The surface this antibody Fv covers on its target, a DUF1937 domain-containing protein from Desulfovibrionaceae, is a patchwork of short helical stretches and the loops beside them. It offers aromatic rings, small residues that leave the backbone accessible, and glutamates on its flanks. All the structures and binding effects described here are computed, and none has been measured.

Target sequence: MVRRIYLASPYTSPDEIQCICRYGQVCLMTAQLLREGHLVFSPIAHSHPLAGYGLPVEFEFWQRHCLSFLETWATDLWVLTLWGWEDSRGVNAEIEFARQRGLPVSLINLLGQTEPYHV

Starting antibody: VH: EVQLVESGGGLVQPGGSLRLSCAASGFTFSFFWIHWVRQAPGKGLEWVASIFPDTGVIYYADSVKGRFTISADTSKNTAYLQMNSLRAEDTAVYYCARTPILDFEGDNEYWGQGTLVTVSS VL: DIQMTQSPSSLSASVGDRVTITCRASQSILGSLAWYQQKPGKAPKLLIYSATSLRSGVPSRFSGSRSGTDFTLTISSLQPEDFATYYCQQKYNFPWTFGQGTKVEIK

Predicted starting complex, target first:
Amino acid sequence: MVRRIYLASPYTSPDEIQCICRYGQVCLMTAQLLREGHLVFSPIAHSHPLAGYGLPVEFEFWQRHCLSFLETWATDLWVLTLWGWEDSRGVNAEIEFARQRGLPVSLINLLGQTEPYHV
Amino acid sequence: EVQLVESGGGLVQPGGSLRLSCAASGFTFSFFWIHWVRQAPGKGLEWVASIFPDTGVIYYADSVKGRFTISADTSKNTAYLQMNSLRAEDTAVYYCARTPILDFEGDNEYWGQGTLVTVSS
Amino acid sequence: DIQMTQSPSSLSASVGDRVTITCRASQSILGSLAWYQQKPGKAPKLLIYSATSLRSGVPSRFSGSRSGTDFTLTISSLQPEDFATYYCQQKYNFPWTFGQGTKVEIK
């Protein structure tokens, strides 16, 4: 069975270096999962290059767009456990959405190791 | 500490030119929009131009298209506003500001102090 | 272009008064609205982002609300340092546009 993975990750930080690192890390993980034959949508890898073309920066705009993929396309929500992911507004909204719809949630670390997340 | 410092304002005759600078410190331009916003004496705020230095994507207000050029030199951590064919209505304090491309927390917007441009005979 | 209609253009109030300022967008901007405070000779200071969210360090007497394309800045109990000009701004699309401003003066 082919998984369609919505790969959630934190991004926004008052520390610009952390934002740069978070973006790079989710792009690397997305690429690795694609090489392994998974189907993957990362909201951050998707939205980041598009936002530089004059789109709104705020959460509500991107949440509306990205959650449509979680709602209609995804078979699984995976959370990339970058430092501070537990406090991410976006990640927590995605977890709650998945919980309400009975979508499986897993954590994935930087080594690509996964474990179920029980909410 | 994030700071933006504008410079290059002054008195210029109609039809003249000026170049404004916005020197950034405490951050690099990666993943930030740089904006110019102006305020004529006793008037409200007017957006002028924006650049995303990573890609070079630029937007201008209609009132300045063809006359003003926004640019950035990432090696100097400085953005510029080249103002040509200046008119009296361009008289304003010019502010630079930065915003991130994604900001879900709202704490990443910063403004400079402004530099005054006066266009007068 | 998105027009921001701000009202009133000025108001007089006393310390302790509840003050409300409104902005209407000419089309949907979702929550992409900011409120700024500006004192003479100073750059605008961001108070509210995303229509309703208070910037860190801004006093809790400031609040923002939204109903469709109508946006409101409220100061629950006006303080002496709040006499300033206030602007709304939409950040949904370029060109970015500001409301005309509301000058809050001491009565």
């Amino acid at each position: 069975m082919v998984r369609r993975i919505y790969l959630a990750s934190p991004y926004t930080s008052p520390d610009e270096i952390q934002c740069i690192c978070r973006y790079g890390q989710v792009c690397l993980m997305t690429a690795q999962l694609l090489r392994e034959g998974h189907l993957v949508f990362s909201p951050i890898a998707h939205s980041h290059p598009l936002a530089g073309y004059g789109l709104p920066v705020e959460f509500e705009f991107w949440q509306r767009h990205c959650l449509s993929f979680l709602e209609t396309w995804a078979t699984d929500l995976w959370v990339l456990t970058l430092w501070g992911w537990e406090d991410s507004r976006g990640v927590n909204a995605e977890i709650e959405f998945a919980r309400q719809r009975g979508l499986p949630v897993s954590l994935i670390n930087l080594l690509g190791q996964t474990e179920p997340y029980h909410v | 500490e994030v700071q933006l410092v504008e410079s290059g304002g002054g008195l210029v005759q109609p039809g003249g030119s000026l170049r404004l600078s916005c020197a950034a410190s405490g951050f690099t331009f990666s993943f930030f929009w740089i904006h110019w916003v102006r305020q004529a004496p006793g008037k409200g705020l007017e957006w002028v131009a924006s650049i995303f230095p990573d890609t070079g994507v630029i937007y201008y207000a209609d009132s300045v298209k063809g006359r003003f050029t926004i640019s950035a030199d990432t090696s100097k951590n400085t953005a510029y506003l080249q103002m040509n064919s200046l008119r009296a209505e361009d008289t304003a304090v010019y502010y630079c500001a930065r915003t991130p491309i994604l900001d879900f927390e709202g704490d990443n917007e910063y403004w400079g102090q402004g530099t005054l441009v006066t266009v007068s005979s | 272009d998105i027009q921001m209609t701000q009202s009133p253009s000025s108001l007089s109030a006393s310390v302790g008064d509840r003050v409300t300022i409104t902005c209407r967008a000419s089309q949907s901007i979702l929550g992409s609205l900011a409120w700024y405070q500006q004192k003479p000779g100073k750059a605008p200071k961001l108070l509210i982002y995303s229509a309703t969210s208070l910037r860190s360090g801004v006093p809790s007497r400031f609040s923002g609300s939204r109903s469709g394309t109508d946006f409101t800045l409220t100061i629950s109990s006006l303080q002496p340092e709040d006499f300033a000009t206030y602007y709304c701004q939409q950040k949904y699309n370029f060109p970015w546009t500001f409301g005309q401003g509301t000058k809050v003066e001491i009565k």

Residues are numbered sequentially along each chain. Antibody residues are marked heavy or light, and all others belong to the target.

In the starting model, heavy CDR-H3 lies across target Tyr11, His48, Ala51 and Trp62. CDR-H1 reaches Glu16 and Ile20, while heavy Trp33 and CDR-H2 cover Gly52 to Gly54. The light chain meets Pro56, Glu58, Glu60 and Phe61. Each candidate is built on the baseline, meaning the best design so far, and compared with it.

## Candidate 1: heavy 101

Does heavy I101V help predicted binding, hurt it, or leave it alone? It is about neutral.

Heavy Ile101, in CDR-H3, rests against target His48 and Ala51, and valine keeps these contacts. Both side chains are nonpolar and branch close to the backbone, so the extra carbon of isoleucine seems dispensable here. The starting design remains the baseline.

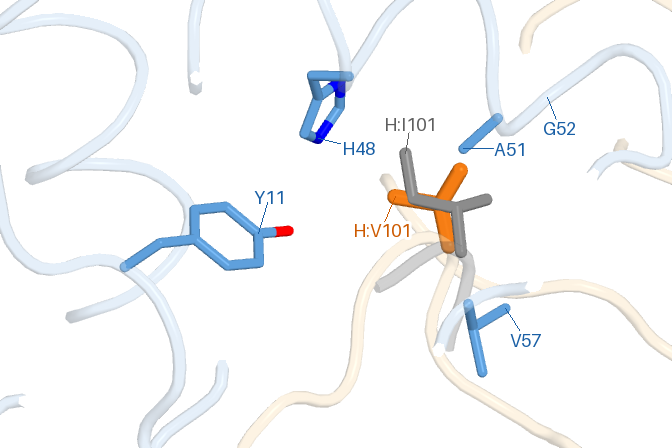
Heavy I101V near target His48, Ala51 and Gly52, with the old side chain gray, the new one orange and target residues blue. The close-ups each come from a single predicted structure, whose polar contacts are dashed; the text follows the consensus of the predictions, so the two can differ.

## Candidate 2: heavy 59 and 101

How does the variant with heavy Y59L and I101T compare with the baseline in predicted affinity? It falls short.

Heavy Tyr59, in CDR-H2, lies against target Tyr53 and hydrogen bonds to its backbone. Leucine has neither the ring nor the hydroxyl. Threonine at heavy 101 has roughly the shape of valine but brings a polar group to the contact with Ala51. The variant cannot be placed reliably on the target, and either change could be responsible. Neither is kept.

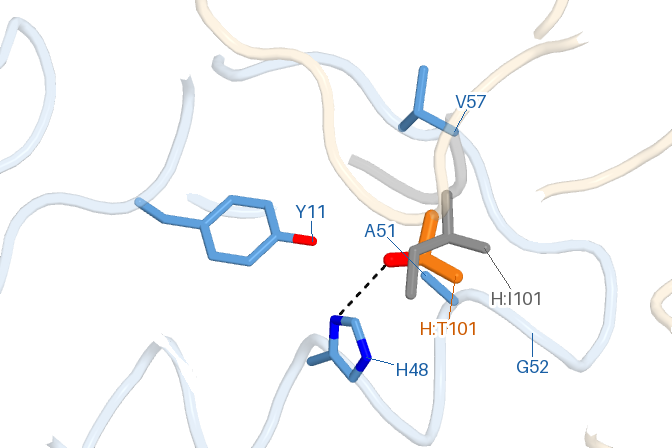
Heavy I101T beside target Tyr11, His48, Ala51 and Gly52.

## Candidate 3: heavy 32

Could heavy F32Y strengthen binding? No, it is predicted to weaken it.

Heavy Phe32, in CDR-H1, sits against target Glu16. Tyrosine adds only a hydroxyl, which could in principle pair with a glutamate, yet the model finds no dependable binding arrangement. The contacts do not explain the loss, and phenylalanine stays for this baseline.

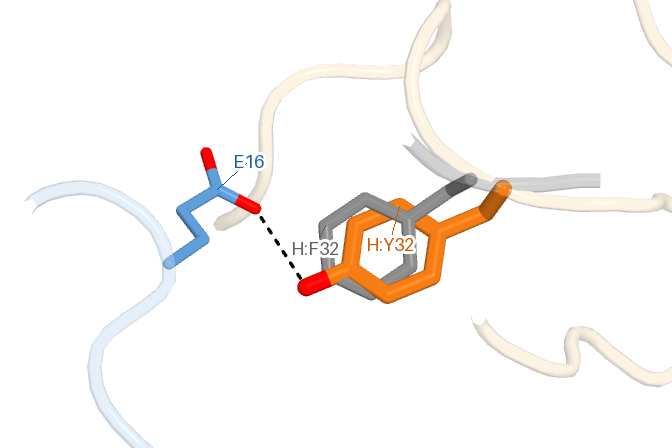
Heavy F32Y next to target Glu16.

## Candidate 4: heavy 31 and 102

Does the variant with heavy F31Y and L102V gain or lose affinity? Neither, as its predicted binding is about level.

Heavy Phe31, in CDR-H1, touches target Ile20 and His48, whereas tyrosine keeps only Ile20. Heavy Leu102, in CDR-H3, reaches Tyr11, His48, Ala51 and Trp62, while the shorter valine meets Tyr11 and Thr12. Heavy Ile101 also loses His48, and heavy Phe104 and Glu105 lose their contacts with Thr12. The thinner interface does not account for the level result, so counting contacts would mislead here. The baseline is unchanged.

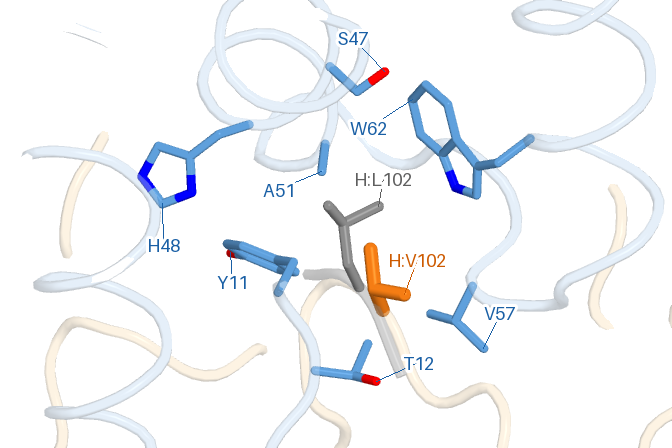
Heavy L102V among target Tyr11, Thr12, His48, Ala51 and Trp62.

## Candidate 5: heavy 31 and 101

Is the effect of heavy F31H with I101T helpful, harmful or neutral? It is predicted to be very harmful.

The original heavy Phe31 and Ile101 both lean on target His48, with the first also covering Ile20 and the second Ala51. Histidine and threonine make both positions more polar, which may weaken this shared nonpolar contact. No trustworthy complex emerges, and the cost cannot be divided between the changes. Both are dropped.

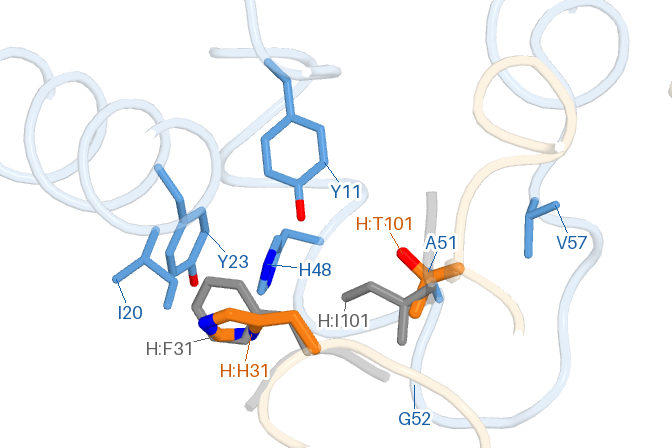
Heavy F31H and I101T, overlaid on the earlier design's pose, near target Ile20, Tyr23, His48 and Ala51.

## Candidate 6: heavy 52

Where does heavy F52W stand against the baseline? Its computed affinity falls far below.

Heavy Phe52, in CDR-H2, lies on target Gly52. Glycine has no side chain, so a ring can come close to the backbone there. The larger tryptophan may not fit the same space, though the variant's placement is too uncertain to show a clash. Phenylalanine stays.

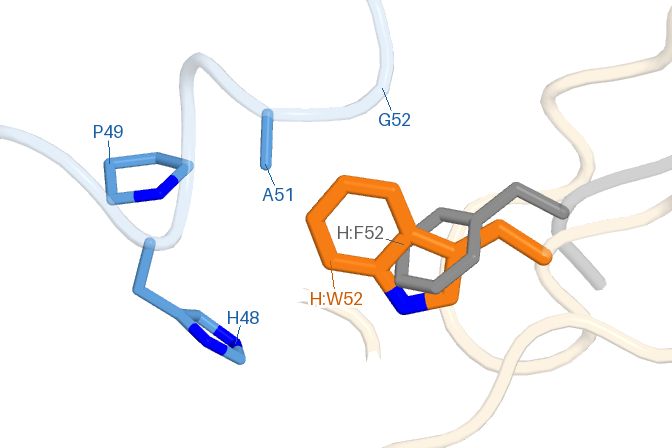
Heavy F52W beside target His48, Pro49, Ala51 and Gly52.

## Candidate 7: heavy 100

Might heavy P100L boost binding? Yes, the model predicts a large gain.

Heavy Pro100, in CDR-H3, only grazes target Val57. Leucine also makes just light contact, but extends it to Tyr11, Thr12, Ser13 and Cys19. The firmer additions are elsewhere: heavy Phe31 now presses on Tyr11 and Cys19, and heavy Ile101 on Gly52.

Replacing proline frees the backbone, and leucine adds nonpolar reach, which together may let the neighboring residues settle more closely. A position that hardly touches the target can still shape the interface. This candidate becomes the baseline.

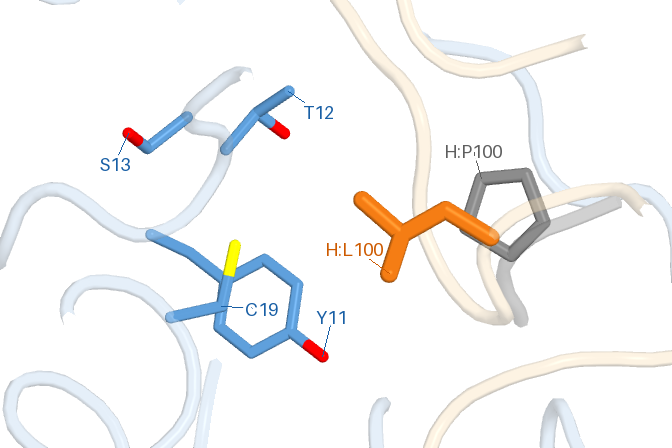
Heavy P100L near target Tyr11, Thr12, Ser13 and Cys19.

## Candidate 8: heavy 101

Is affinity gained or lost with heavy I101S? A great deal is lost in the prediction.

In the new baseline, heavy Ile101 covers target His48, Ala51 and Gly52. Serine is small and polar, and the variant has no well-defined position on the target. Since valine is tolerated in the starting design, the likely need is for a nonpolar side chain with some bulk. The change is discarded.

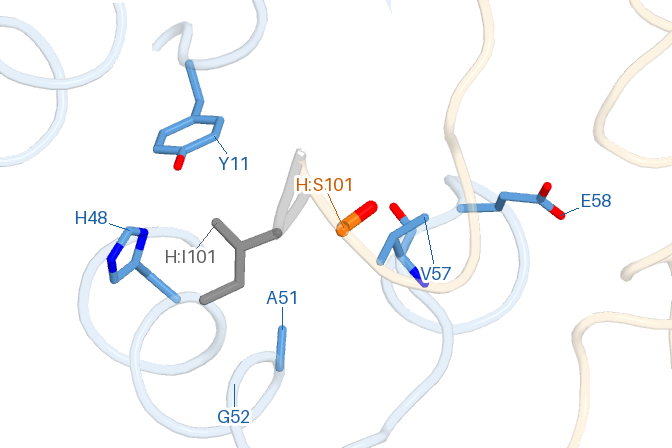
Heavy I101S, superposed on the earlier design's pose, with target His48, Ala51, Gly52 and Val57.

## Candidate 9: heavy 102

How would you rate heavy L102E: helpful, harmful or neutral? It hurts predicted binding badly.

Heavy Leu102 now nestles among target Tyr11, Ser47, His48, Ala51 and Trp62, and its backbone hydrogen bonds to Thr12. Glutamate keeps that bond and adds one to Ser47, but loses His48 and Trp62. Valine also lacks those contacts in candidate 4 without an overall penalty, so charge is the likelier problem. A hydrogen bond probably cannot repay the cost of taking a carboxylate out of water and into this largely nonpolar pocket. Leucine stays.

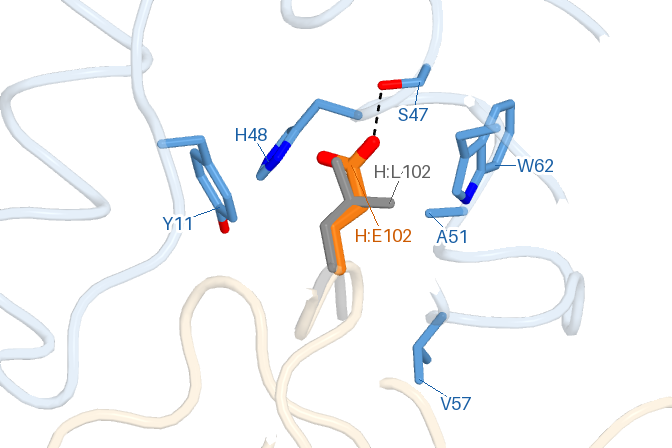
Heavy L102E among target Tyr11, Ser47, His48, Ala51 and Trp62.

## Candidate 10: heavy 103 and light 94

How does heavy D103V with light F94S measure up to the baseline? It falls far short in modelled affinity.

Heavy Asp103, in CDR-H3, forms a backbone-to-backbone hydrogen bond with target Val57. Valine could make the same bond, but its branching may favor another loop shape. Light Phe94, in CDR-L3, covers target Gly54 with a ring that serine cannot replace. The modelled complex is unreliable and neither change is tested alone, so the cause remains open. Both are rejected.

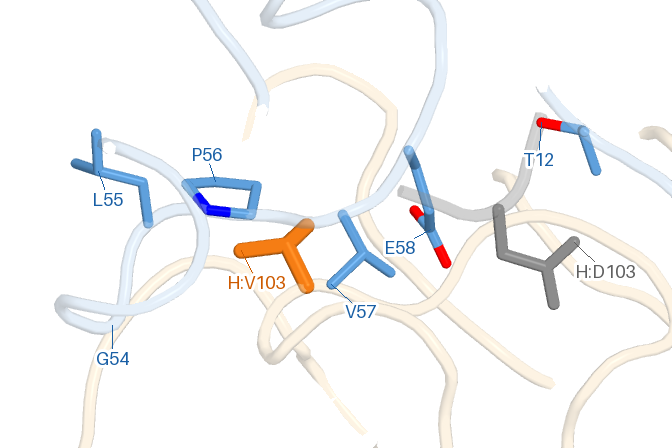
Heavy D103V, placed on the earlier design's pose, alongside target Pro56, Val57 and Glu58.

## Candidate 11: light 31 and 91

Could light G31N and K91N together improve binding? No, they are expected to reduce it.

Light Gly31, in CDR-L1, hydrogen bonds through its backbone to target Glu60. Asparagine touches Glu60 but loses the bond. Light Lys91, in CDR-L3, just brushes Pro56 and Glu58, and its replacement gains a hydrogen bond to Glu58. Heavy Ile101 meanwhile loses contact with Gly52. The missing backbone bond, or the removal of a positive charge near these glutamates, could explain the decline. Neither change goes forward.

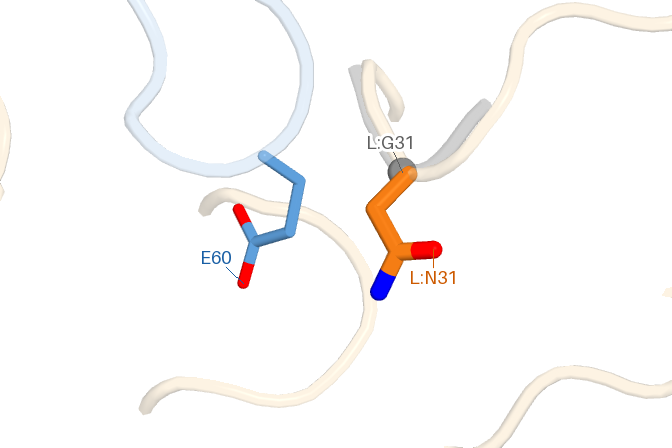
Light G31N next to target Glu60.

## Candidate 12: heavy 32 and 101

Does combining heavy F32Y and I101V raise or lower affinity? It raises the predicted affinity.

Heavy Tyr32 sits against target Glu16 as phenylalanine does. Heavy Val101 keeps Ala51 but gives up His48 and Gly52, while heavy Leu100 now makes firm contact with Cys19. A smaller neighbor may let that leucine seat better, but neither change is isolated on this baseline.

In the starting design, F32Y alone is unfavorable and I101V is neutral. Their success together, with heavy Leu100 present, suggests that these positions depend on one another. Both changes join P100L in the new baseline.

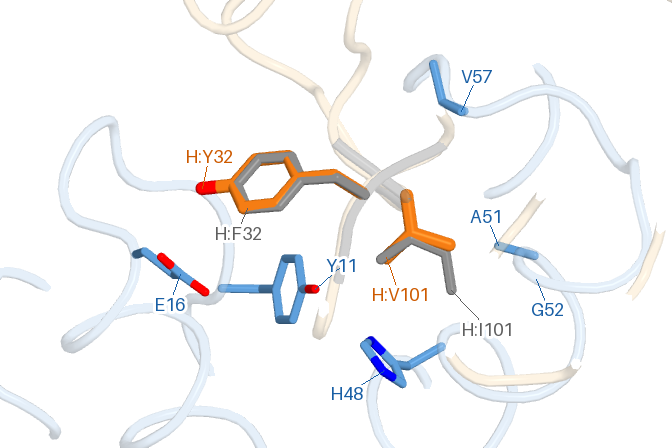
Heavy F32Y and I101V with target Glu16, His48, Ala51 and Gly52.

## Candidate 13: heavy 100 and 101

Do heavy L100F and V101I help, hurt or make no difference? They hurt greatly, according to the model.

Where heavy Leu100 rests on target Cys19, phenylalanine also reaches Tyr11 and Glu16. Heavy Ile101 regains His48 and Gly52, heavy Tyr32 hydrogen bonds to Glu16, and heavy Phe104 picks up Val57. However, heavy Phe31 loses Tyr11, Cys19 and Tyr23. The new ring may crowd Phe31 out of its place, although the accompanying V101I prevents a firm attribution. The baseline stands.

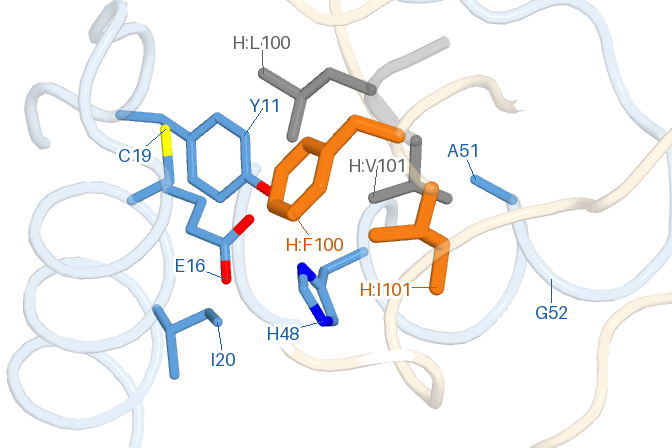
Heavy L100F and V101I near target Tyr11, Glu16, Cys19, His48 and Ala51.

## Candidate 14: heavy 101

How does heavy V101E compare with the baseline? It is predicted to bind far more weakly.

Heavy Val101 rests on the methyl group of target Ala51, which offers nothing to balance a negative charge. With glutamate, the model cannot settle on a convincing complex. This agrees with the serine result and both threonine-containing candidates in pointing to a nonpolar preference. Valine stays.

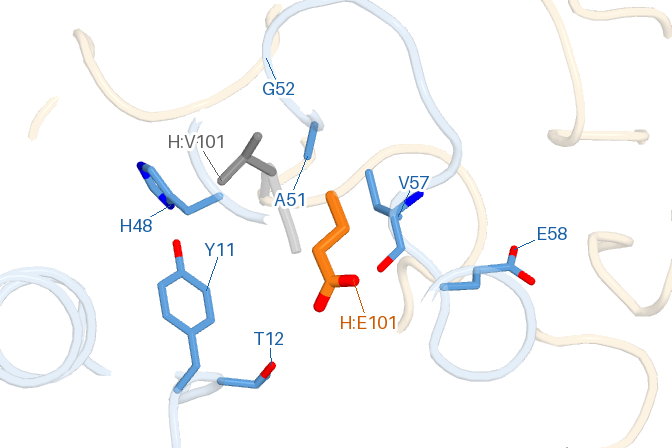
Heavy V101E, laid over the earlier design's pose, near target His48, Ala51, Gly52 and Val57.

## Candidate 15: heavy 31 and 100

Can heavy F31Y with L100K tighten binding? No, computed binding drops sharply.

Heavy Phe31 is now surrounded by target Tyr11, Cys19, Ile20, Tyr23 and His48, and heavy Leu100 shares Cys19 with it. The changes bring a hydroxyl and a positive charge into this cluster, and the resulting placement is uncertain. Tyrosine is tolerated in candidate 4, which makes lysine the stronger suspect, but Phe31 has since become more enclosed and either could contribute. Neither is kept.

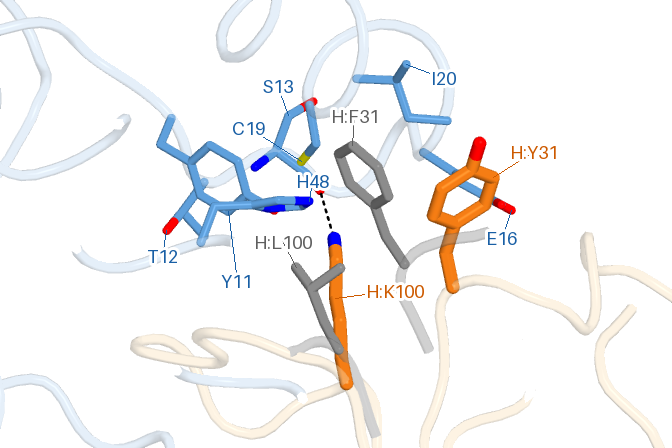
Heavy F31Y and L100K near target Tyr11, Glu16, Cys19, Ile20 and His48.

## Candidate 16: heavy 27

Does heavy F27Y gain or lose affinity relative to the baseline? It loses heavily in the prediction.

Heavy Phe27, in CDR-H1, scarcely meets target Glu16, whereas tyrosine lies against it. That added contact does not explain the loss. This position often supports the fold of CDR-H1, so the hydroxyl may disturb the loop itself. The change is dropped.

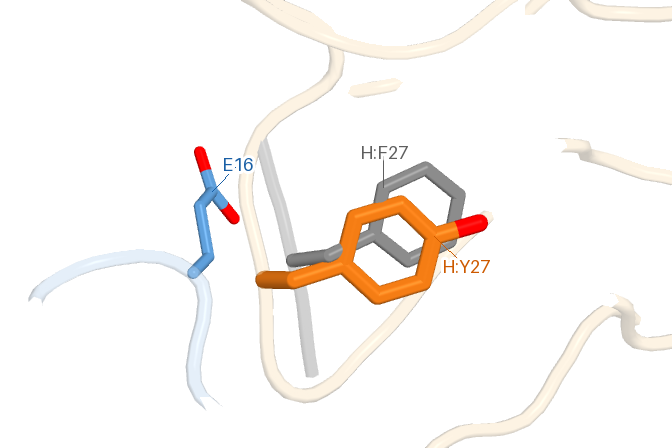
Heavy F27Y beside target Glu16.

## The resulting design

The best design is candidate 12, carrying heavy F32Y, P100L and I101V. It is predicted to bind far better than the starting antibody, with moderate confidence in the modelled interface.

Final antibody: VH: EVQLVESGGGLVQPGGSLRLSCAASGFTFSFYWIHWVRQAPGKGLEWVASIFPDTGVIYYADSVKGRFTISADTSKNTAYLQMNSLRAEDTAVYYCARTLVLDFEGDNEYWGQGTLVTVSS VL: DIQMTQSPSSLSASVGDRVTITCRASQSILGSLAWYQQKPGKAPKLLIYSATSLRSGVPSRFSGSRSGTDFTLTISSLQPEDFATYYCQQKYNFPWTFGQGTKVEIK

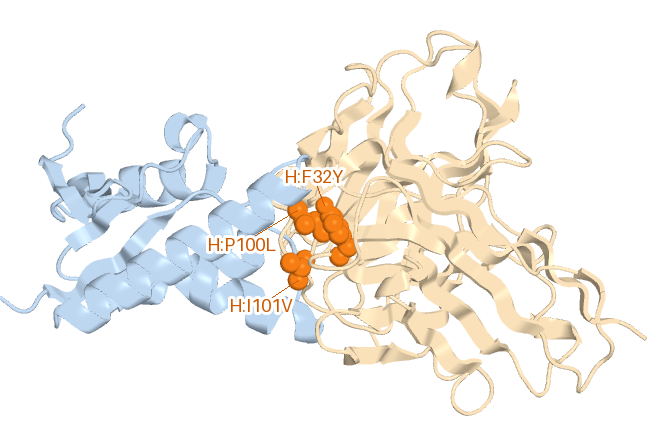
The whole final complex, with the target pale blue, the antibody pale orange and the side chains that differ from the start as orange spheres.

## What this target wants

The predictions favor nonpolar side chains of well-matched size at the center. Heavy Phe31 and Leu100 cover the patch around target Cys19, heavy Val101 or Ile101 covers Ala51, and heavy Leu102 fills the space between Tyr11, His48 and Trp62. Heavy Tyr32 is favored only in the company of Leu100 and Val101.

Aromatic rings line the rest of the modelled interface: heavy Trp33, Phe52 and Tyr59 and light Phe94 over target Gly52 to Gly54, heavy Phe104 against Phe59 and Trp62, and light Tyr92 against Pro56 and Phe61. Polar partners meet the flanking glutamates, with heavy Thr28 at Glu16, light Ser32 at Glu58, and light Arg66 and the backbone of light Gly31 at Glu60. Most of these positions are not tested individually.

The predictions argue against charge at heavy 101 or 102, serine at heavy 101, tryptophan at heavy 52 and tyrosine at heavy 27. Paired changes also cast doubt on lysine or phenylalanine at heavy 100 and threonine at heavy 101. An added contact or hydrogen bond is not enough to make a change favorable, especially if it brings charge into the nonpolar center or displaces a well-seated neighbor.